The target is a thioesterase from Bacillota.

Target sequence: MDFTIKPNSQGEISEVVVLDNTAIKMGSGKSPVYATPALVALMENAAILACESQLPEGYNTVGIAINVKHLAATPIGLTVTAKATLVEQDRKKLSFKIEAFDDAGKVGEATHDRFIIESAPFLAKAEAKKDLKK

Starting binder sequence: SRQALIARIEEILVSLAVSREEAKALIEESKARIVVTAANVEEARKKGSGKELEEAEARARKAQNTLENDRFELALIEENITDLSQWKAQLEQ

Predicted structure:
Amino acid sequence: MDFTIKPNSQGEISEVVVLDNTAIKMGSGKSPVYATPALVALMENAAILACESQLPEGYNTVGIAINVKHLAATPIGLTVTAKATLVEQDRKKLSFKIEAFDDAGKVGEATHDRFIIESAPFLAKAEAKKDLKK
Amino acid sequence: SRQALIARIEEILVSLAVSREEAKALIEESKARIVVTAANVEEARKKGSGKELEEAEARARKAQNTLENDRFELALIEENITDLSQWKAQLEQ
């Protein structure tokens, strides 16, 4: 099956920095600023939004690599926005360039690879673990 | 129900078997592409143009990367088949 995603497809997502997504609360540091793990999740979500709506039913993507630079701190109350652009597709492998901004400017950048997968096997394996415990 | 879950796994295994054969075909296609791009590198080397050689080498590297990605897909499919088959067998006991 051929999975062609529109070249240069883009996705964008924002979130407000609150206590729950800070480094101190998420355990990735002691500062009450936007956590690097939260930024990583936001960036991955931006990439998902860039591509998954173009996939046939029964398919989604999994992240297989991400290289993130978290360049500036964002305090509680401000908004972080991630913008992902599909820069290459090689069969089922999708490669993204991602930038992130807060109200004052650029706060991060990443390269990210996702792989198109069938949804059903993944879900079945997860459910199987619950039944195997008995 | 356990029987319903077994039936669902069997449906998924049938679909994965099709995907496995498609992934194998893509690997053979990528292997063929590697042969072609290698020949193009040799042709460019004989012509002595540095720019043409660099371009041919880049295409050859891309063909190798595509084969690696195709192999990754097959490995993922085969892992899913193995895991689901083992789980189905346990449920059938």

All structures and changes in binding described here are predictions from a computational model, not laboratory observations.

## Variant 1: Asn69→Thr

In the starting design, Asn69 on the binder's second helix hydrogen-bonds to target Asp90 and rests against Lys93. With Asn69→Thr, the modelled interaction gets stronger, and this variant becomes the current lead.

Thr69 keeps the hydrogen bond and packs against target Asp90, Arg91 and Phe115. Threonine carries both a hydroxyl and a methyl group, which probably suits this partly polar, partly aromatic site. Contacts also shift elsewhere: binder Arg2 gains a salt bridge to target Asp131 and binder Leu76 reaches Phe115, while binder Ser15, Leu16 and Leu26 lose contacts.

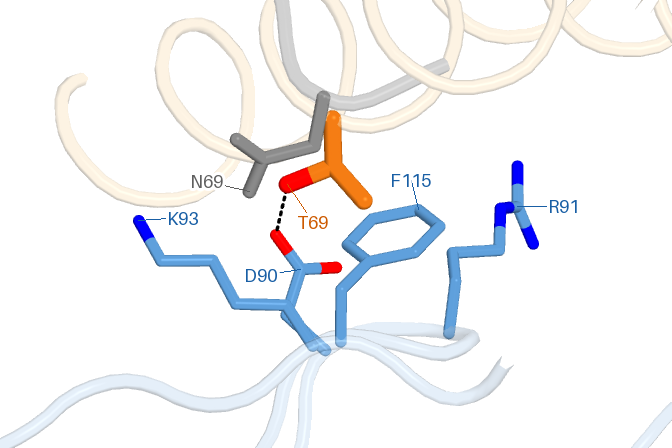
Asn69→Thr, with the old side chain in gray, the new one in orange, and target Asp90, Arg91, Lys93 and Phe115 in blue. Throughout, dashed lines are the polar contacts of just the one model drawn; some don't hold up in repeat predictions, and the text doesn't count them.

## Variant 2: Phe72→Glu

Phe72→Glu replaces a ring on the second helix that lies against target Ile64 and Phe115. The modelled interaction gets much weaker, and the binder can no longer be placed with confidence. A charged carboxylate is costly to pull out of water, and these nonpolar neighbors likely offer little in return. Phe72 stays.

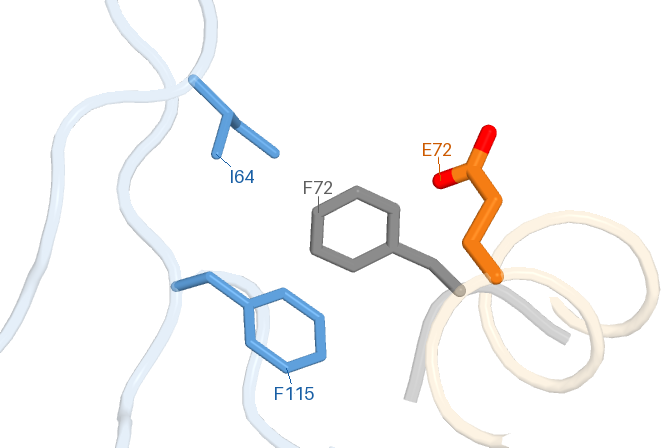
Phe72→Glu laid onto the current lead's pose, beside target Ile64 and Phe115.

## Variant 3: Leu26→Tyr

Leu26, on the first helix, only grazes target Arg91 in the current lead. Leu26→Tyr makes the modelled interaction much weaker and is dropped.

The tyrosine does pack against Arg91 and hydrogen-bond to target Asp2, and binder Leu16 regains target Pro121. However, binder Arg2 and Leu91 lose contacts with target Asp131, as does binder Trp87 with Lys129. Fitting the larger ring may shift the binder at the expense of these other contacts.

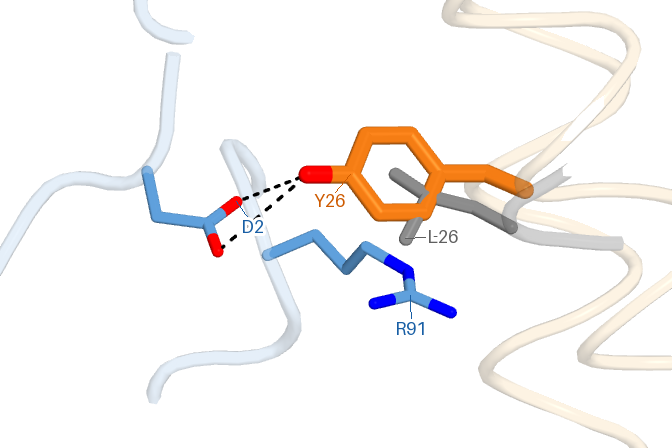
Leu26→Tyr with target Asp2 and Arg91.

## Variant 4: Ile12→Lys

Ile12→Lys alters a first-helix residue that sits against Ala120 and Pro121 of the target's C-terminal helix. The result is a far weaker modelled interaction with no reliable bound arrangement, so Ile12 is retained. Alanine and proline present a small nonpolar surface, which probably suits a branched hydrocarbon better than a long, flexible, charged side chain.

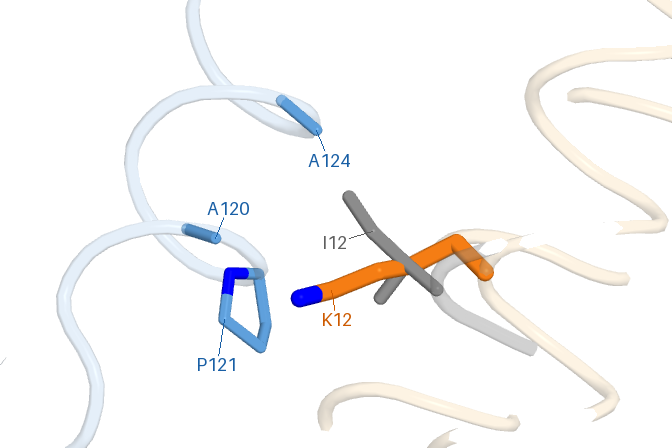
Ile12→Lys overlaid on the current lead's pose, with target Ala120, Pro121 and Ala124.

## Variant 5: Lys62→Asn

On the second helix, Lys62 makes only glancing contact with target Glu88. After Lys62→Asn, the modelled interaction weakens sharply, and the change is discarded.

The model finds no convincing placement for this variant. Losing a positive charge near Glu88 could matter, as could asparagine's low preference for helices, but so slight a contact does not explain so large an effect.

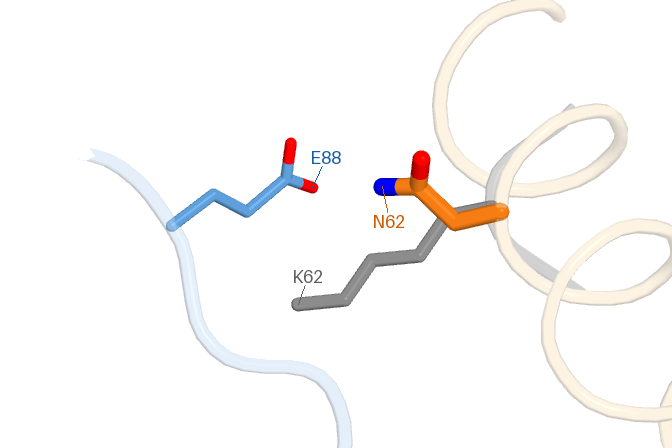
Lys62→Asn near target Glu88.

## Variant 6: Lys62→Arg

Lys62→Arg exchanges the same lysine, at the fringe of target Glu88, for another positive residue. The modelled interaction gets weaker, and Lys62 remains.

Arg62 makes no lasting contact with the target, although binder Leu26 now packs against target Arg91. Positive charge alone appears insufficient at position 62, and the contacts leave the preference for lysine unexplained.

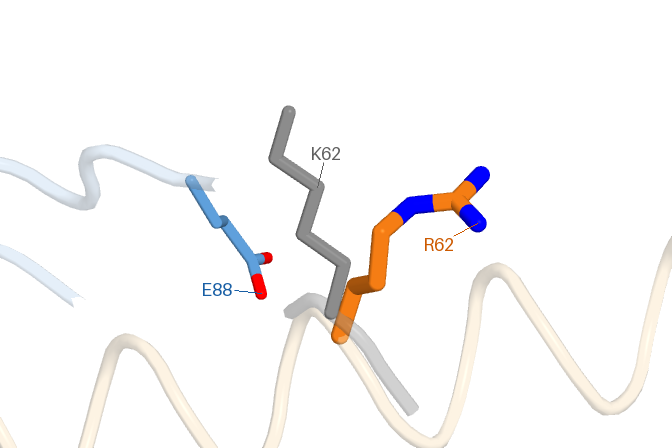
Lys62→Arg near target Glu88.

## Variant 7: Glu73→Asp

Glu73, on the second helix, forms a salt bridge with target Lys92 and packs against both Lys92 and Phe115. Glu73→Asp shortens it by one methylene group. This strengthens the modelled interaction, and the current lead now carries Thr69 and Asp73.

Aspartate keeps the same partners and the same salt bridge. A shorter side chain may give up less freedom on binding, but the contacts themselves show no reason for the gain.

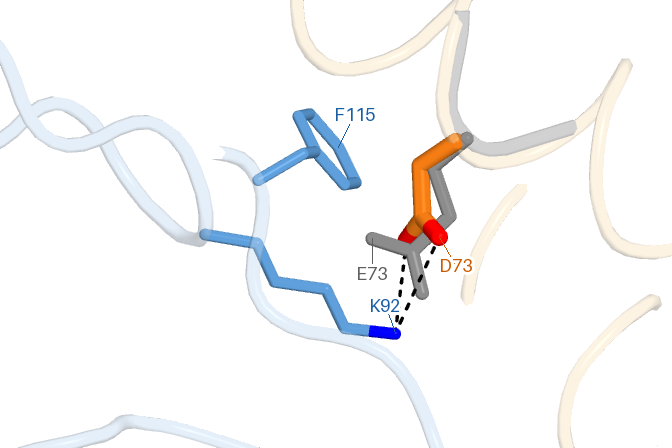
Glu73→Asp with target Lys92 and Phe115.

## Variant 8: Gln90→Met

Near the end of the second helix, binder Gln90 leans on target Leu132. Gln90→Met leaves the modelled interaction about the same, and the current lead keeps glutamine. Methionine touches the same leucine, which suggests that this peripheral contact gains little from a more hydrophobic side chain.

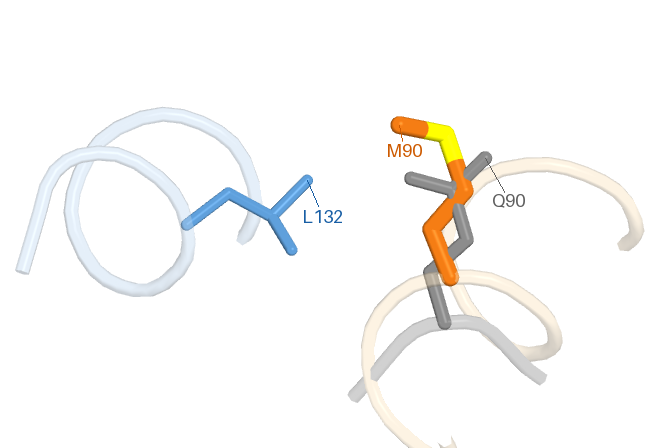
Gln90→Met beside target Leu132.

## Variant 9: Arg2→Asn

At the start of the first helix, binder Arg2 holds target Asp131 through a salt bridge and a hydrogen bond to its backbone. The modelled interaction gets weaker with Arg2→Asn, which is not kept.

Asn2 finds no steady partner, probably because it is too short to reach. Packing is also lost between binder Leu5, Trp87 and Gln90 and target Glu127, Lys129 and Leu132, respectively, so this whole end of the interface seems to loosen.

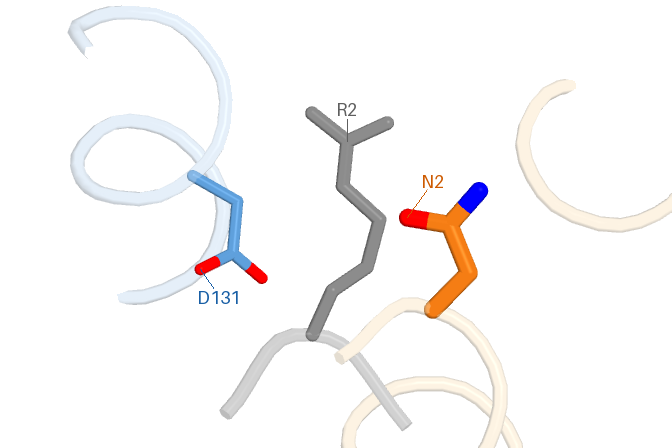
Arg2→Asn with target Asp131.

## Variant 10: Leu84→Ile

Leu84, on the second helix, nestles among target Pro121, Ala124 and Lys125. Leu84→Ile keeps the size but moves the branch nearer the backbone. The modelled interaction weakens, so leucine stays.

Ile84 touches Pro121 and Ala124 but misses Lys125. Binder Ser15, Glu79 and Trp87 gain contacts, while binder Arg2 loses its salt bridge and Leu5 its packing. The site appears to select for shape as well as hydrophobicity.

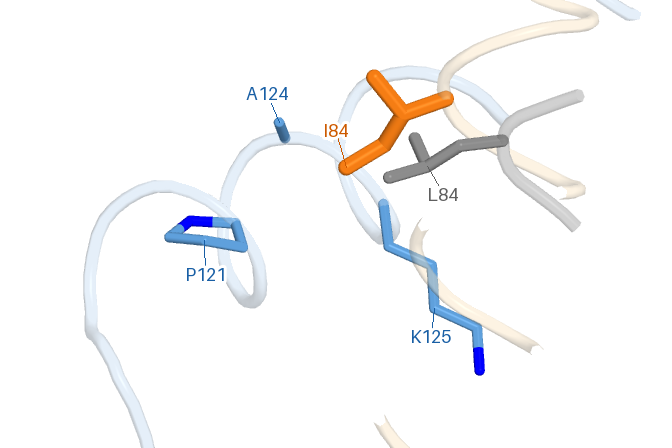
Leu84→Ile among target Pro121, Ala124 and Lys125.

## Variant 11: Arg2→Tyr

Arg2→Tyr puts an aromatic ring in place of the arginine bonded to target Asp131. A weaker modelled interaction follows, and the current lead is unchanged.

Tyr2 has no persistent target contact. Binder Leu5 leaves target Glu127, and binder Asn80 and Asp83 lose their polar bonds to target Lys125. As with asparagine, failure to engage the end of the target helix is a plausible cause, and added bulk does not remedy it.

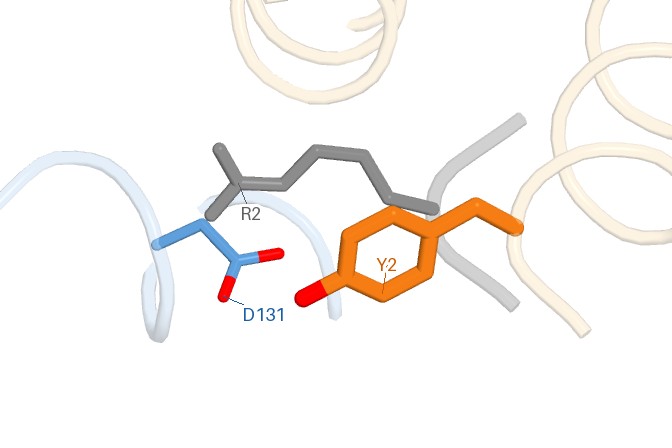
Arg2→Tyr with target Asp131.

## Variant 12: Thr66→Lys

Thr66, on the second helix, hydrogen-bonds to target Asp90 and packs against Asp90 and Arg91. With Thr66→Lys, the modelled interaction becomes far weaker, no dependable pose emerges, and the change is rejected.

Lysine could in principle pair with Asp90. More likely, its long side chain fits poorly where compact threonine sits, and it brings a positive charge close to Arg91.

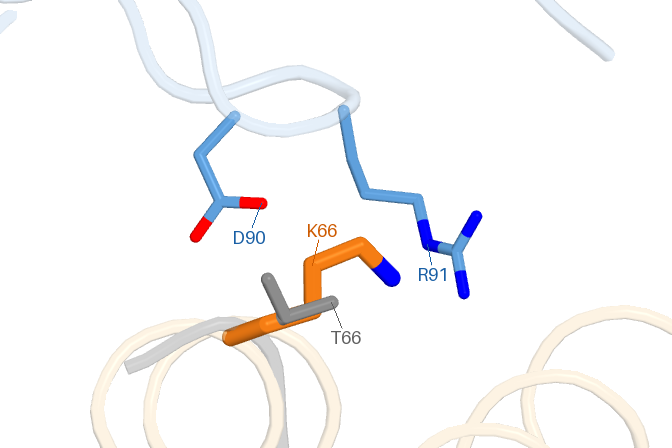
Thr66→Lys superimposed on the current lead's pose, with target Asp90 and Arg91.

## Variant 13: Trp87→Leu

Trp87→Leu changes a second-helix residue that covers target Ala128, Lys129 and Leu132. The modelled interaction gets stronger, and Leu87 joins Thr69 and Asp73 in the current lead.

Leucine keeps Ala128 and Lys129, gives up Leu132 and picks up target Lys125. A hydrophobic side chain smaller than tryptophan may settle more easily between the alanine and the hydrocarbon stems of the two lysines.

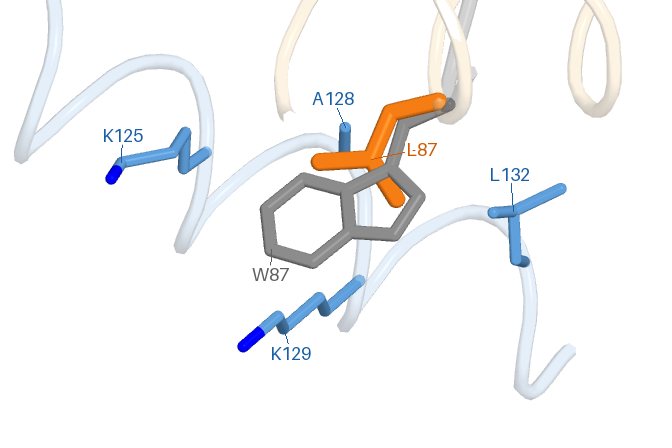
Trp87→Leu with target Lys125, Ala128, Lys129 and Leu132.

## Variant 14: Arg2→His

Binder Arg2 still makes its salt bridge and backbone hydrogen bond with target Asp131. Arg2→His has little effect on the modelled interaction, and arginine is retained.

His2 packs against Asp131 in place of those bonds. Binder Leu5 also gains contact with that residue, while binder Leu91 loses it. Unlike asparagine and tyrosine, histidine stays in touch with the target, suggesting that contact here matters more than the salt bridge itself.

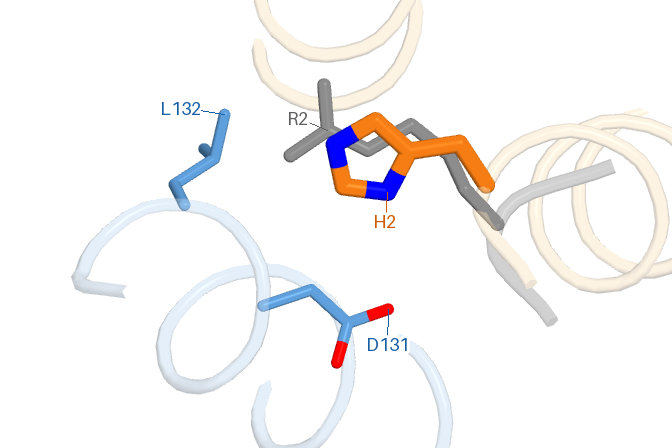
Arg2→His beside target Asp131 and Leu132.

## Variant 15: Leu87→Phe

Leu87→Phe places a ring where the binder's leucine meets target Lys125, Ala128 and Lys129. The modelled interaction holds roughly steady, and Leu87 stays. Phenylalanine touches the same residues, so the site seems to accept either an aliphatic or an aromatic group. Both are smaller than tryptophan, and both reach Lys125.

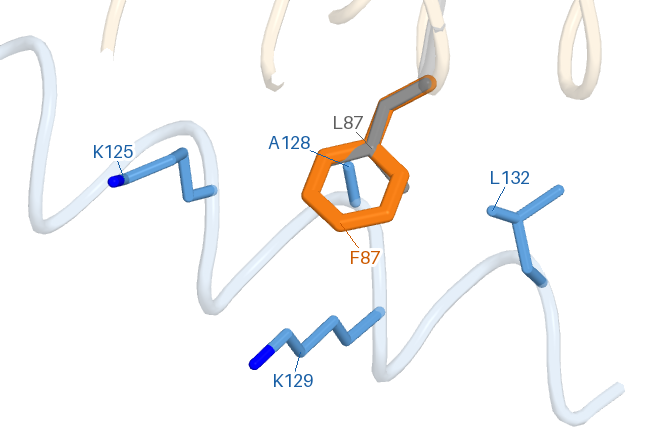
Leu87→Phe with target Lys125, Ala128, Lys129 and Leu132.

## Variant 16: Asp70→Leu

Asp70, on the second helix, forms a salt bridge with Arg91 in a target loop. Asp70→Leu weakens the modelled interaction and is set aside.

Leucine packs against Arg91 but cannot balance its charge. Binder Glu29 also loses its salt bridge to that arginine, and binder Leu16 and Thr66 lose packing against target Pro121 and Asp90, respectively. Arg91 appears to favor acidic partners over nonpolar contact alone.

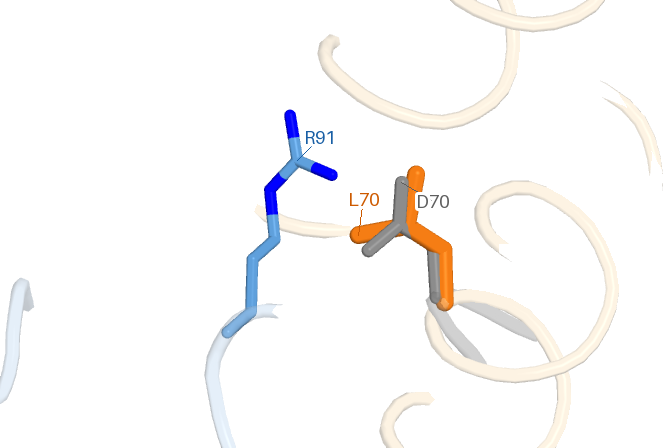
Asp70→Leu beside target Arg91.

## Variant 17: Asp73→Glu

Asp73→Glu restores the binder's original residue where aspartate pairs with target Lys92 and touches Phe115. The modelled interaction is essentially unchanged, and the current lead keeps Asp73.

Glutamate makes the same contacts. Since the reversal has no clear cost, the earlier advantage of aspartate may depend on the rest of the sequence, which now includes Leu87, or may partly reflect variation between predictions.

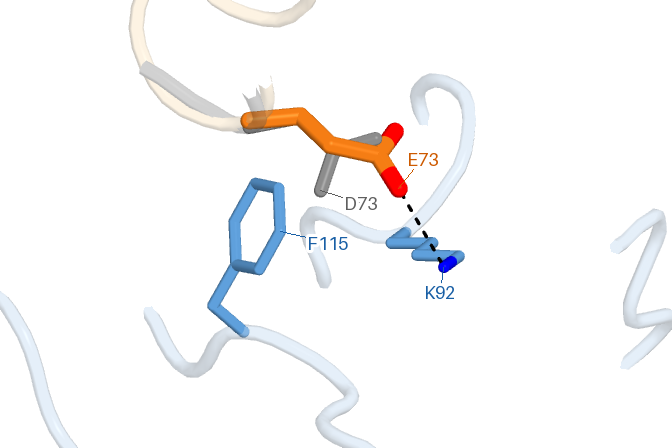
Asp73→Glu with target Lys92 and Phe115.

## Variant 18: Leu5→Pro

Early in the first helix, Leu5 lies against target Glu127 and Ala128. With Leu5→Pro, the modelled interaction stays about as strong, and the change is not carried forward.

Pro5 touches target Asp131 instead. Binder Arg2 trades its bonds to Asp131 for a hydrogen bond to the backbone of target Leu132, and binder Thr66 loses its packing against target Asp90. Proline usually disrupts helices but is often tolerated in the first turn, which may explain the result.

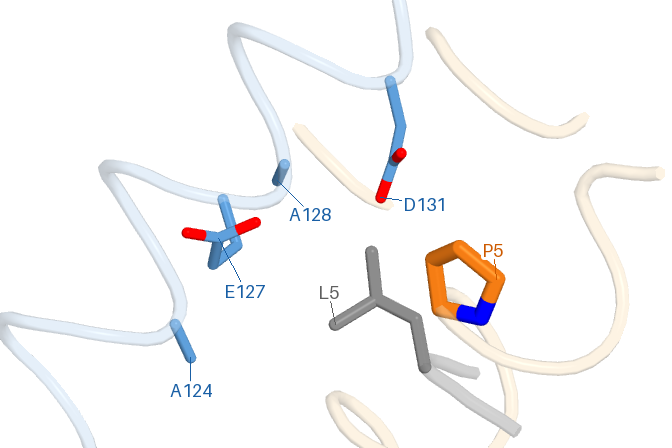
Leu5→Pro with target Ala124, Glu127, Ala128 and Asp131.

## What the predictions favor

The best design is variant 13, which combines Asn69→Thr, Glu73→Asp and Trp87→Leu. Its modelled interaction is much stronger than that of the starting design, and its interface is predicted with confidence.

Final binder sequence: SRQALIARIEEILVSLAVSREEAKALIEESKARIVVTAANVEEARKKGSGKELEEAEARARKAQNTLETDRFDLALIEENITDLSQLKAQLEQ

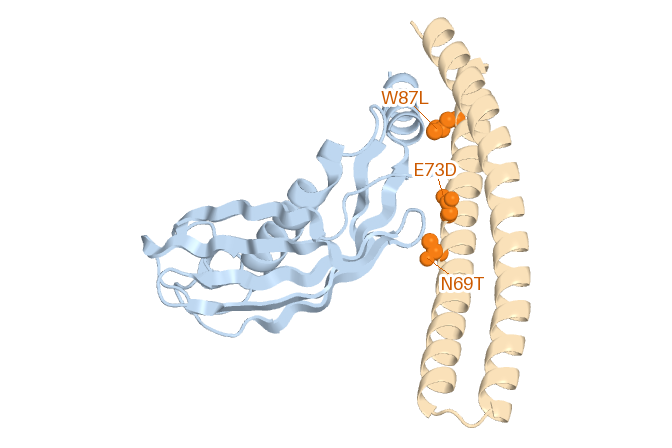
The final complex, with the target in pale blue, the binder in pale orange, and the side chains that differ from the start as orange spheres.

Around target Asp90, Arg91 and Lys92, the predictions favor compact hydrogen-bonding residues and complementary charge. On the binder, this means threonines at 66 and 69, aspartate at 70 supported by Glu29, and either acidic residue at 73. Next to these, binder Phe72 covers the nonpolar patch of target Ile64 and Phe115.

Along the target's C-terminal helix, they favor hydrophobic side chains of suitable shape: isoleucine at binder position 12, leucine at 84, and leucine or phenylalanine at 87. Binder Asn80 and Asp83 supply polar partners for target Lys125, and arginine or histidine at binder position 2 maintains contact with target Asp131. Binder positions 5 and 90 each tolerate the one alternative tried.

In the binder, the predictions argue against putting a charge at hydrophobic positions 12 and 72, lysine at 66, tyrosine at 26, isoleucine at 84, or a nonpolar residue at 70. They also favor keeping Lys62, even though its contact with the target is slight.